The binder covers a patch on a bacterial four-helix bundle protein, made up mainly of one face of the target's last helix and a neighboring stretch near its N-terminus.

Target sequence: MAKFSSFEEIISWQKSRELNKDIYNITNKNSSFSKDFGLRDQIRRSSISISSNIAEGFERETTKEFIRFLYIAKASSGEFRSQLYLAFDLDYMTKDEFSKLNLKVNEVSKLISGLIIYLNSTL

The starting design is a 71-residue minibinder that meets this patch with its first and third helices: DDDDDEKRFEKFVRRVLKFVKKLKKANGGKAKLTEEQKEAVRKEAAKFLKEDVGENESLENLAALQIKQYV

Co-folded model of the target and the binder:
């Protein structure tokens, strides 16, 4: 990628890294959440998948492969957002915590979309 | 509602990139914009932001990051 020298420079990756930290903190902080091993592990996995697929896509050989992995990362952001609603419905997080995480994952999704559009414009 | 915001954000990004492509074409196809051209992109992007996204502070912040990333 001529525009980026590393995946650490990509803003969607940076924001997804922040999201990873936030969900680990919340899932550790609330005792009911931390003891729901099923949902706790699934939401952590979907969050990590966002940043992991951005990074992996960047390391792939072609721009088309990078775009493919970005779509996987975007799908993982949707999975995470769906799981946030469940965690909120189960009272595993406050309304303020839910609103902040929901805003952040929506921002990550939009930034991934912007990167996909940018990369397509270079083909 | 979030889907509408994303589509408006995507429209904004496409318009900015189209304008960048126009400026690169004016340079005879050179890949790199001049500093004056980068400022022109920022100014035009602010106009597109108002038109496509409106007064949405969250989307305005994301748009600024998007422009900085790719200009």
């Amino acid at each position: 990628m001529a525009k980026f020298s590393s995946f650490e420079e990509i803003i969607s990756w940076q924001k997804s890294r922040e999201l990873n930290k936030d969900i680990y903190n919340i899932t550790n902080k609330n005792s009911s959440f931390s003891k729901d091993f099923g949902l706790r592990d699934q939401i952590r996995r979907s969050s990590i998948s966002i940043s992991s697929n951005i990074a992996e896509g960047f390391e792939r050989e072609t721009t088309k492969e990078f775009i493919r992995f970005l779509y996987i990362a975007k799908a993982s952001s949707g999975e995470f957002r769906s799981q946030l609603y469940l965690a909120f419905d189960l009272d595993y997080m406050t309304k303020d915590e839910f609103s902040k995480l929901n805003l952040k994952v929506n921002e990550v999704s939009k930034l991934i979309s912007g990167l996909i559009i940018y990369l397509n414009s270079t083909l | 509602d979030d889907d509408d915001d994303e589509k408006r954000f995507e429209k904004f990004v496409r318009r900015v990139l189209k304008f960048v492509k126009k400026l690169k074409k004016a340079n005879g196809g050179k890949a790199k914009l001049t500093e004056e051209q980068k400022e022109a992109v920022r100014k035009e992007a602010a106009k597109f932001l108002k038109e496509d996204v409106g007064e949405n502070e969250s989307l305005e912040n994301l748009a600024a990051l998007q422009i900085k990333q790719y200009v």

All structures here are computed, and each effect on binding comes from a model's assessment of the interface, not from an experiment. Every swap is made in the binder, on the best design so far, and is judged against that design.

Trial 1. Binder L17, in helix 1, rests against target I117 and Y118. Does L17→I give stronger binding than the starting design?

Result: No, predicted binding weakens, and no reliable pose emerges. Isoleucine is just as hydrophobic but branches closer to the backbone, so shape probably matters here.

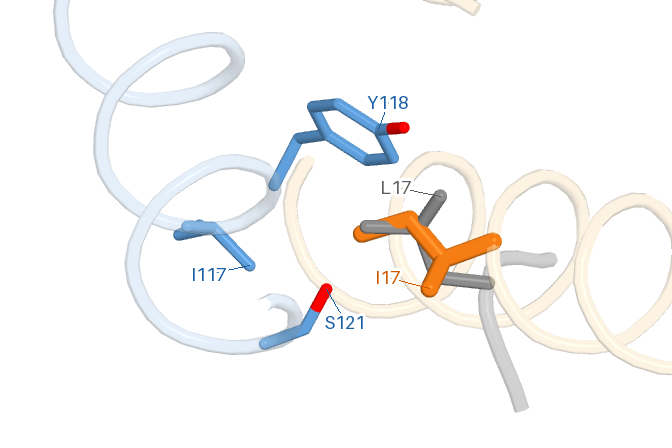
L17→I beside target I117, Y118 and S121, with the old side chain in gray, the new one in orange and target residues in blue. Dashes in these pictures mark polar contacts in a single prediction; a bond that most other predictions lack is treated as absent in the text.

Trial 2. Binder L62, in helix 3, lies against target E107, K110 and L111. Rank L62→A against the best design so far: which binds more strongly?

Result: The variant appears stronger in the model, and A62 is carried forward. Alanine only grazes target K110 and L111, and binder E6 stops packing on K110. Fewer contacts do not explain a gain, though a smaller side chain may let the helix settle more comfortably.

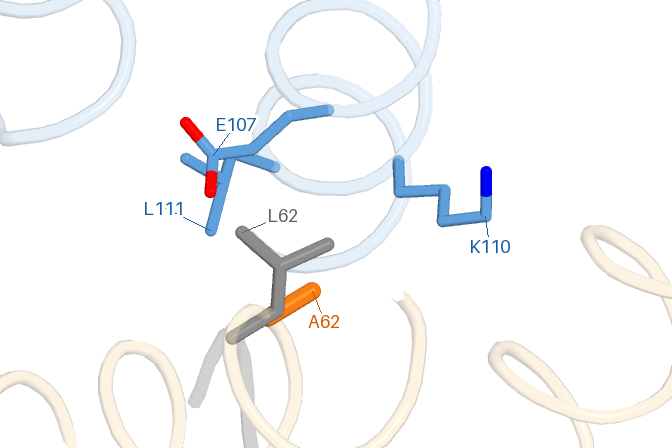
L62→A with target E107, K110 and L111.

Trial 3. Binder V13 sits on target G114 and I117, while in helix 3, L59 leans on target K110 and N61 brushes target E107. Should I worry that V13→M, L59→Q and N61→R together might wreck binding?

Result: Yes, binding is predicted to worsen. M13 and Q59 keep the old partners, and binder Q66 gains a hydrogen bond to the target K110 backbone. R61 forms a salt bridge with target E107 but also approaches the positive target K15. Repulsion may offset the new bridge, although no single swap can be blamed.

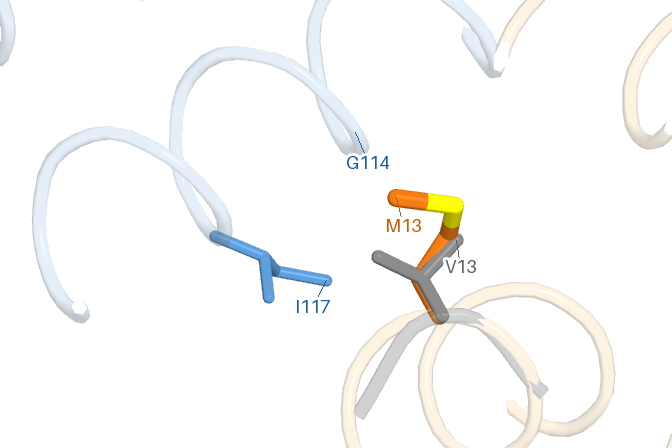
V13→M with target G114 and I117.

Trial 4. Binder Q66, in helix 3, packs against target G114 and hydrogen-bonds to its backbone. What is the likely effect of Q66→F?

Result: Likely a large loss in predicted binding, with no dependable pose. Phenylalanine's side chain cannot make that hydrogen bond, and in this sequence the ring apparently does not compensate.

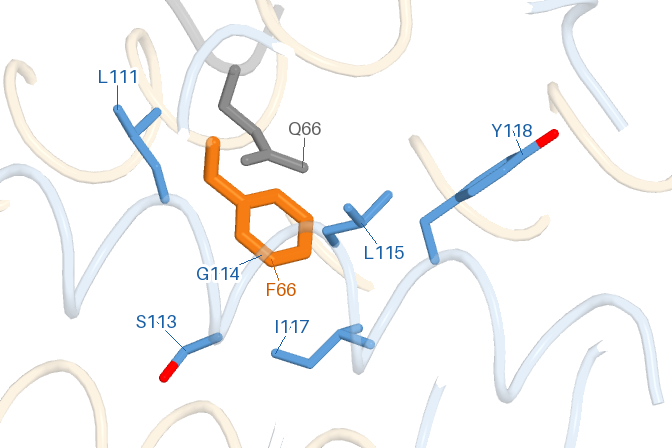
Q66→F with target G114 and its neighbors, including L111, L115 and Y118.

Trial 5. Binder L17 still contacts target I117 and Y118. Does L17→Y bring about stronger binding?

Result: No, predicted binding weakens sharply, and the model cannot place the binder with confidence. With both isoleucine and the larger tyrosine faring worse, this spot seems to suit leucine's particular size and shape.

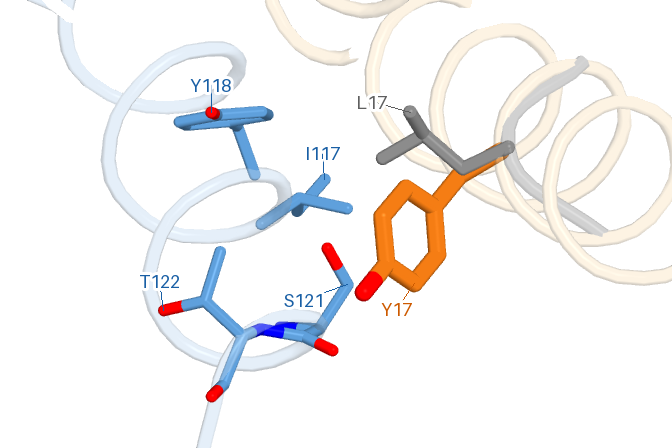
L17→Y, laid onto the earlier design's pose, with target I117, Y118, S121 and T122.

Trial 6. Binder L49, in helix 2, has no lasting contact with the target. Which binds more strongly, the L49→A variant or the best design so far?

Result: The best design so far is predicted to bind more strongly. A49 makes no steady contact either, so the interface offers no explanation. Leucine may help hold the binder's own helices together.

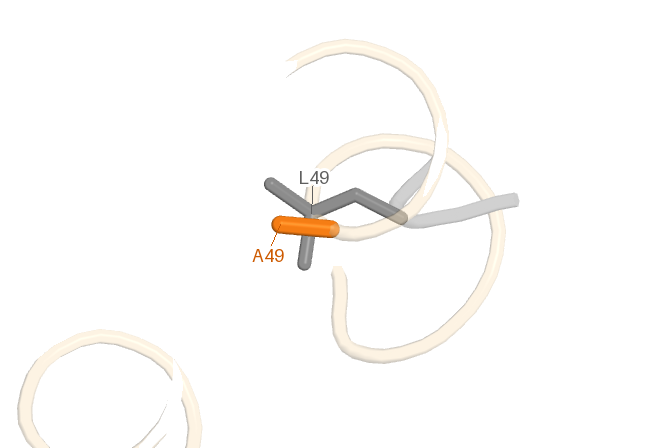
L49→A, with no target residue near enough to be drawn.

Trial 7. Binder D3 has no steady partner, E6 forms a salt bridge with target K74 and a hydrogen bond with target S113, and Q66 bonds to the target G114 backbone. Is there reason to worry about combining D3→E, E6→D and Q66→F?

Result: Yes, binding is predicted to worsen greatly, and no convincing pose is found. Aspartate keeps the charge at position 6 but may be too short for its partners. However, Q66→F alone causes a large drop, so the other swaps cannot be judged separately.

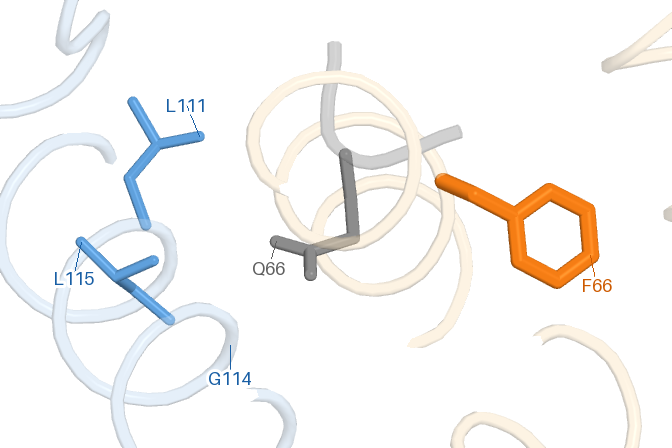
Q66→F with target L111, G114 and L115.

Trial 8. Binder D5 grazes target K110, S58 grazes target L103, and L59 packs against target K110. What is the likely effect of D5→L, S58→G and L59→Q together?

Result: Likely a steep fall in modelled binding, with no trustworthy pose. The swaps remove a negative charge and a hydrophobic side chain near the lysine, and glycine can loosen a helix. Any of these could contribute.

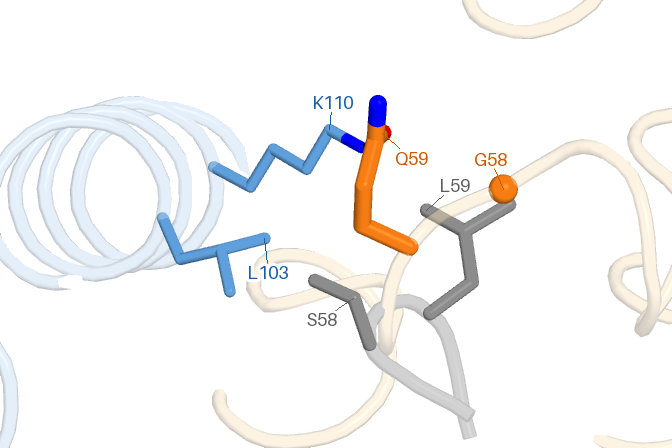
L59→Q and S58→G with target L103 and K110.

Trial 9. Binder D5, in helix 1, only just reaches target K110. Does D5→E alone strengthen binding?

Result: No, computed binding weakens. The longer glutamate packs against K110 and forms a salt bridge with it, so the contacts do not account for the loss. An added salt bridge does not guarantee a better design.

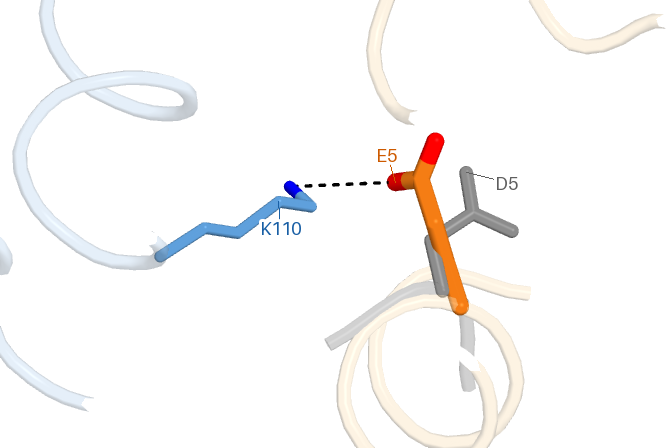
D5→E with target K110.

Trial 10. Binder E10, in helix 1, lies against target I117. Rank E10→K against the best design so far: which binds more strongly?

Result: The best design so far, by a wide predicted margin. The variant has no well-defined pose. Reversing the charge near target K74 may introduce repulsion.

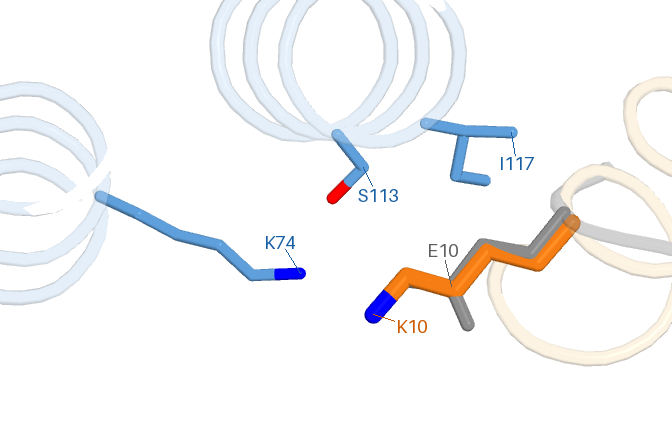
E10→K, laid onto the earlier design's pose, with target K74, S113 and I117.

Trial 11. Binder D5 brushes target K110, E10 touches target I117, and Y70, in helix 3, nestles against target F4, L115 and Y118. Should I worry about making D5→E, E10→D and Y70→D at once?

Result: Yes, binding is predicted to be far worse, and the pose is uncertain. Putting a small charged group in place of a ring among hydrophobic residues is a plausible cause. Shortening position 10 may also cost packing, and D5→E is unfavorable alone.

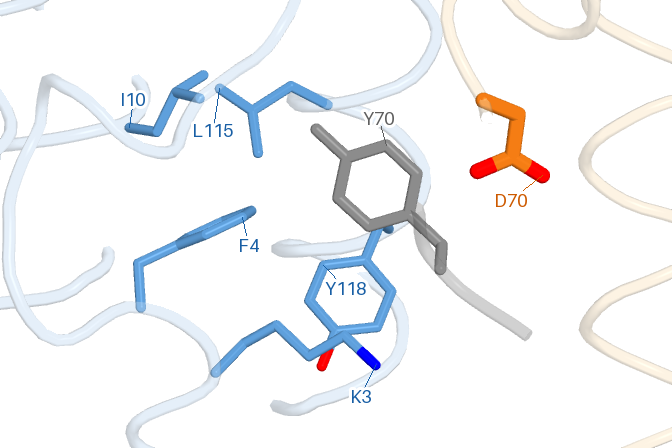
Y70→D, laid onto the earlier design's pose, with target K3, F4, I10, L115 and Y118.

Trial 12. Binder V13, in helix 1, covers target G114 and I117. What is the likely effect of V13→A?

Result: Likely no real change in predicted binding, and V13 stays. Alanine keeps only a light touch on target I117, and binder Q69 loses its hydrogen bond to the target E9 backbone. Meanwhile, binder E6 gains a salt bridge with target K110, and binder K21 hydrogen-bonds to target S121. These changes may roughly cancel.

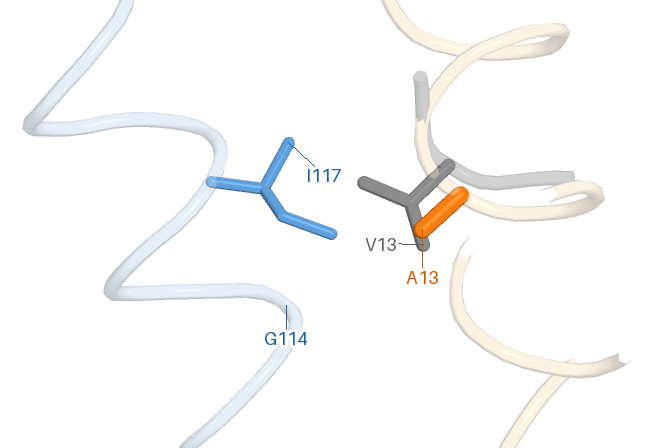
V13→A with target G114 and I117.

Trial 13. Binder E6, in helix 1, pairs with target K74 and hydrogen-bonds to target S113. Does E6→Y lead to stronger binding?

Result: No, predicted binding drops steeply, and no reliable pose remains. Tyrosine cannot form the salt bridge, and its ring probably fits poorly in this polar, positively charged area.

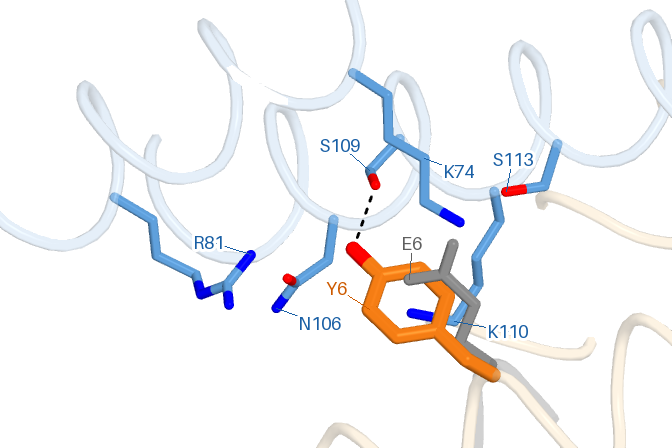
E6→Y with target K74, R81, N106, S109, K110 and S113.

Trial 14. Binder A26, in helix 1, has no steady target contact, A62 skims target K110 and L111, and Y70 packs against target F4, L115 and Y118. Rank the combination of A26→Q, A62→L and Y70→F against the best design so far: which binds more strongly?

Result: The best design so far is predicted to be stronger. Q26 remains off the interface, and L62 now meets target I11. F70 keeps target L115 and Y118 but trades F4 for target I10, F58 and F66. Elsewhere, binder L59 and Q66 gain contacts, while binder E6, L65 and Q69 lose their links to target S113, I11 and F4, respectively. The binder seems to have shifted. The outcome fits the earlier preference for A62 but does not isolate it.

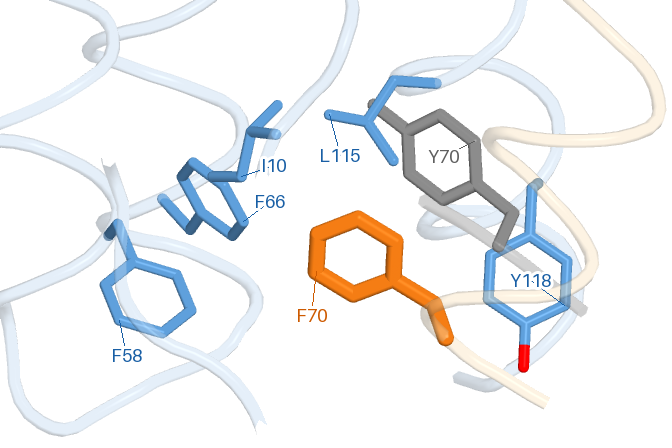
Y70→F, with the old binder laid onto the new pose, beside target I10, F58, F66, L115 and Y118.

Trial 15. Binder E6 bonds to target K74 and S113, F48 in helix 2 has no lasting target contact, and Q66 bonds to the target G114 backbone. Should I worry about combining E6→D, F48→L and Q66→F?

Result: Yes, predicted binding worsens greatly, with no credible pose. This trial shares E6→D and Q66→F with trial 7 and fares similarly, so it reveals little about F48→L itself.

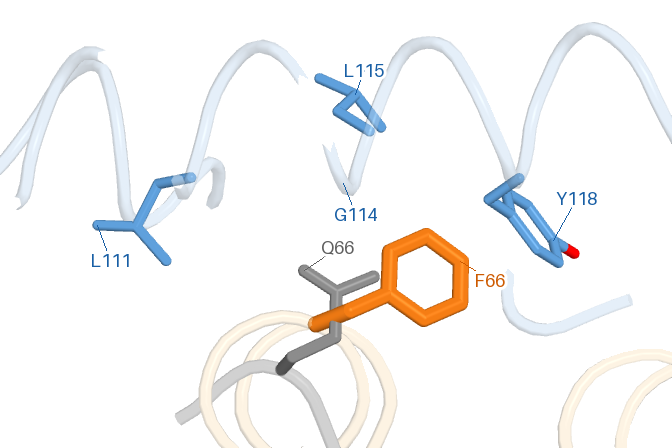
Q66→F with target L111, G114, L115 and Y118.

Trial 16. Binder D5 lightly touches target K110, F48 makes no steady target contact, and Q66 packs and hydrogen-bonds at target G114. What is the likely effect of D5→E, F48→Y and Q66→F together?

Result: Likely a large gain in predicted binding, and all three swaps are carried forward. E5 packs against target K110 and forms a salt bridge with it, and binder S58 gains a hydrogen bond to the same lysine. F66 lies on target G114, where the lack of a side chain can leave room for a ring. Y48 still has no steady target contact.

D5→E and Q66→F each lower predicted binding alone, so the gain seems to depend on the combination. Y48 might adjust how the binder's helices pack, but it is never tried alone, and the contacts do not settle the cause.

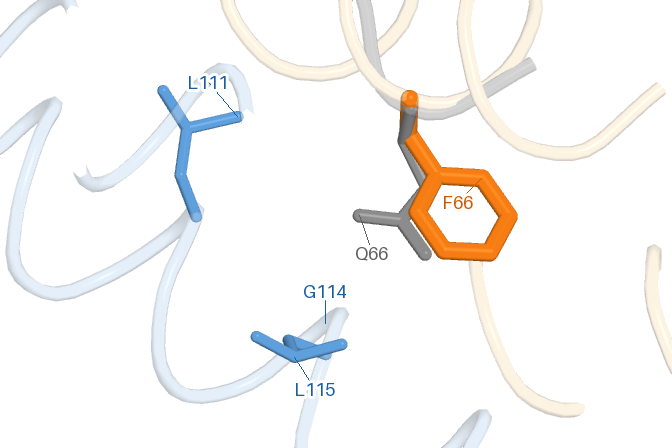
Q66→F with target L111, G114 and L115.

Trial 17. Binder Q69, in helix 3, packs against target F4, I10 and I11 and hydrogen-bonds to the backbone of target E9 and I11. Its own backbone bonds to target K3. Does Q69→L bring about stronger binding?

Result: No, predicted binding weakens greatly. Leucine keeps the K3 bond and the packing on F4 and I11, but loses I10 and both side-chain hydrogen bonds. Farther away, binder E5 stops packing on target K110, and binder E6 and S58 lose hydrogen bonds to target S109 and K110, respectively. Glutamine's amide probably helps position the whole binder.

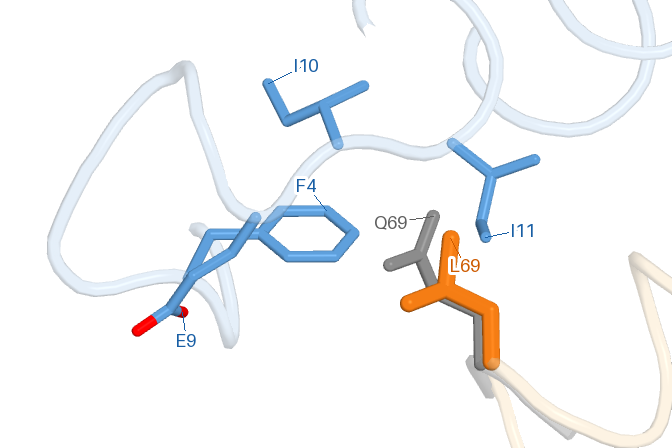
Q69→L with target F4, E9, I10 and I11.

The best design overall comes from trial 16 and carries D5→E, F48→Y, L62→A and Q66→F. It has a confidently modelled interface and is predicted to bind far better than the start.

Final sequence: DDDDEEKRFEKFVRRVLKFVKKLKKANGGKAKLTEEQKEAVRKEAAKYLKEDVGENESLENAAALFIKQYV

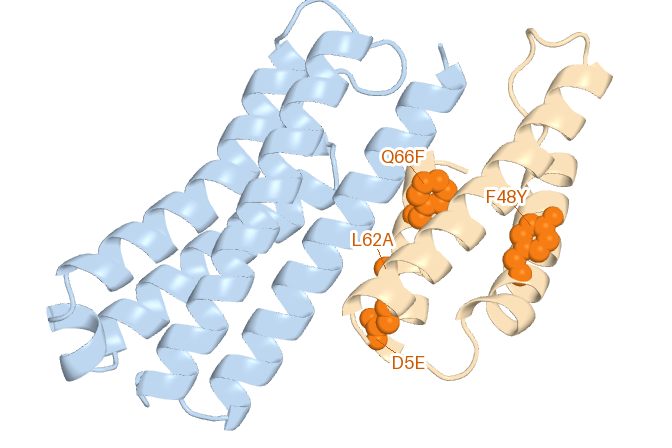
The final complex, with the target in pale blue, the binder in pale orange and the side chains that differ from the start as orange spheres.

For this target, the predictions favor acidic side chains facing its positive patch: binder E6 at target K74, with D2 at target R81 and E5 at target K110. They also favor keeping binder E10 against target S113 and I117. A ring at position 6 and a positive charge at position 10 are best avoided.

On the hydrophobic surface, they favor binder L17 on target I117 and Y118, rather than isoleucine or tyrosine. Binder Y70 fills the space by target F4, L115 and Y118, though its replacements are tried only alongside other swaps. Binder position 13 accepts valine or alanine, and position 62 does better with alanine than leucine. Binder position 69 favors glutamine, which can bond to the target's backbone as leucine's side chain cannot.

Away from the interface, the predictions favor keeping binder L49. Binder F66 over target G114 is favored only in the company of E5 and Y48, so those three swaps are best kept together.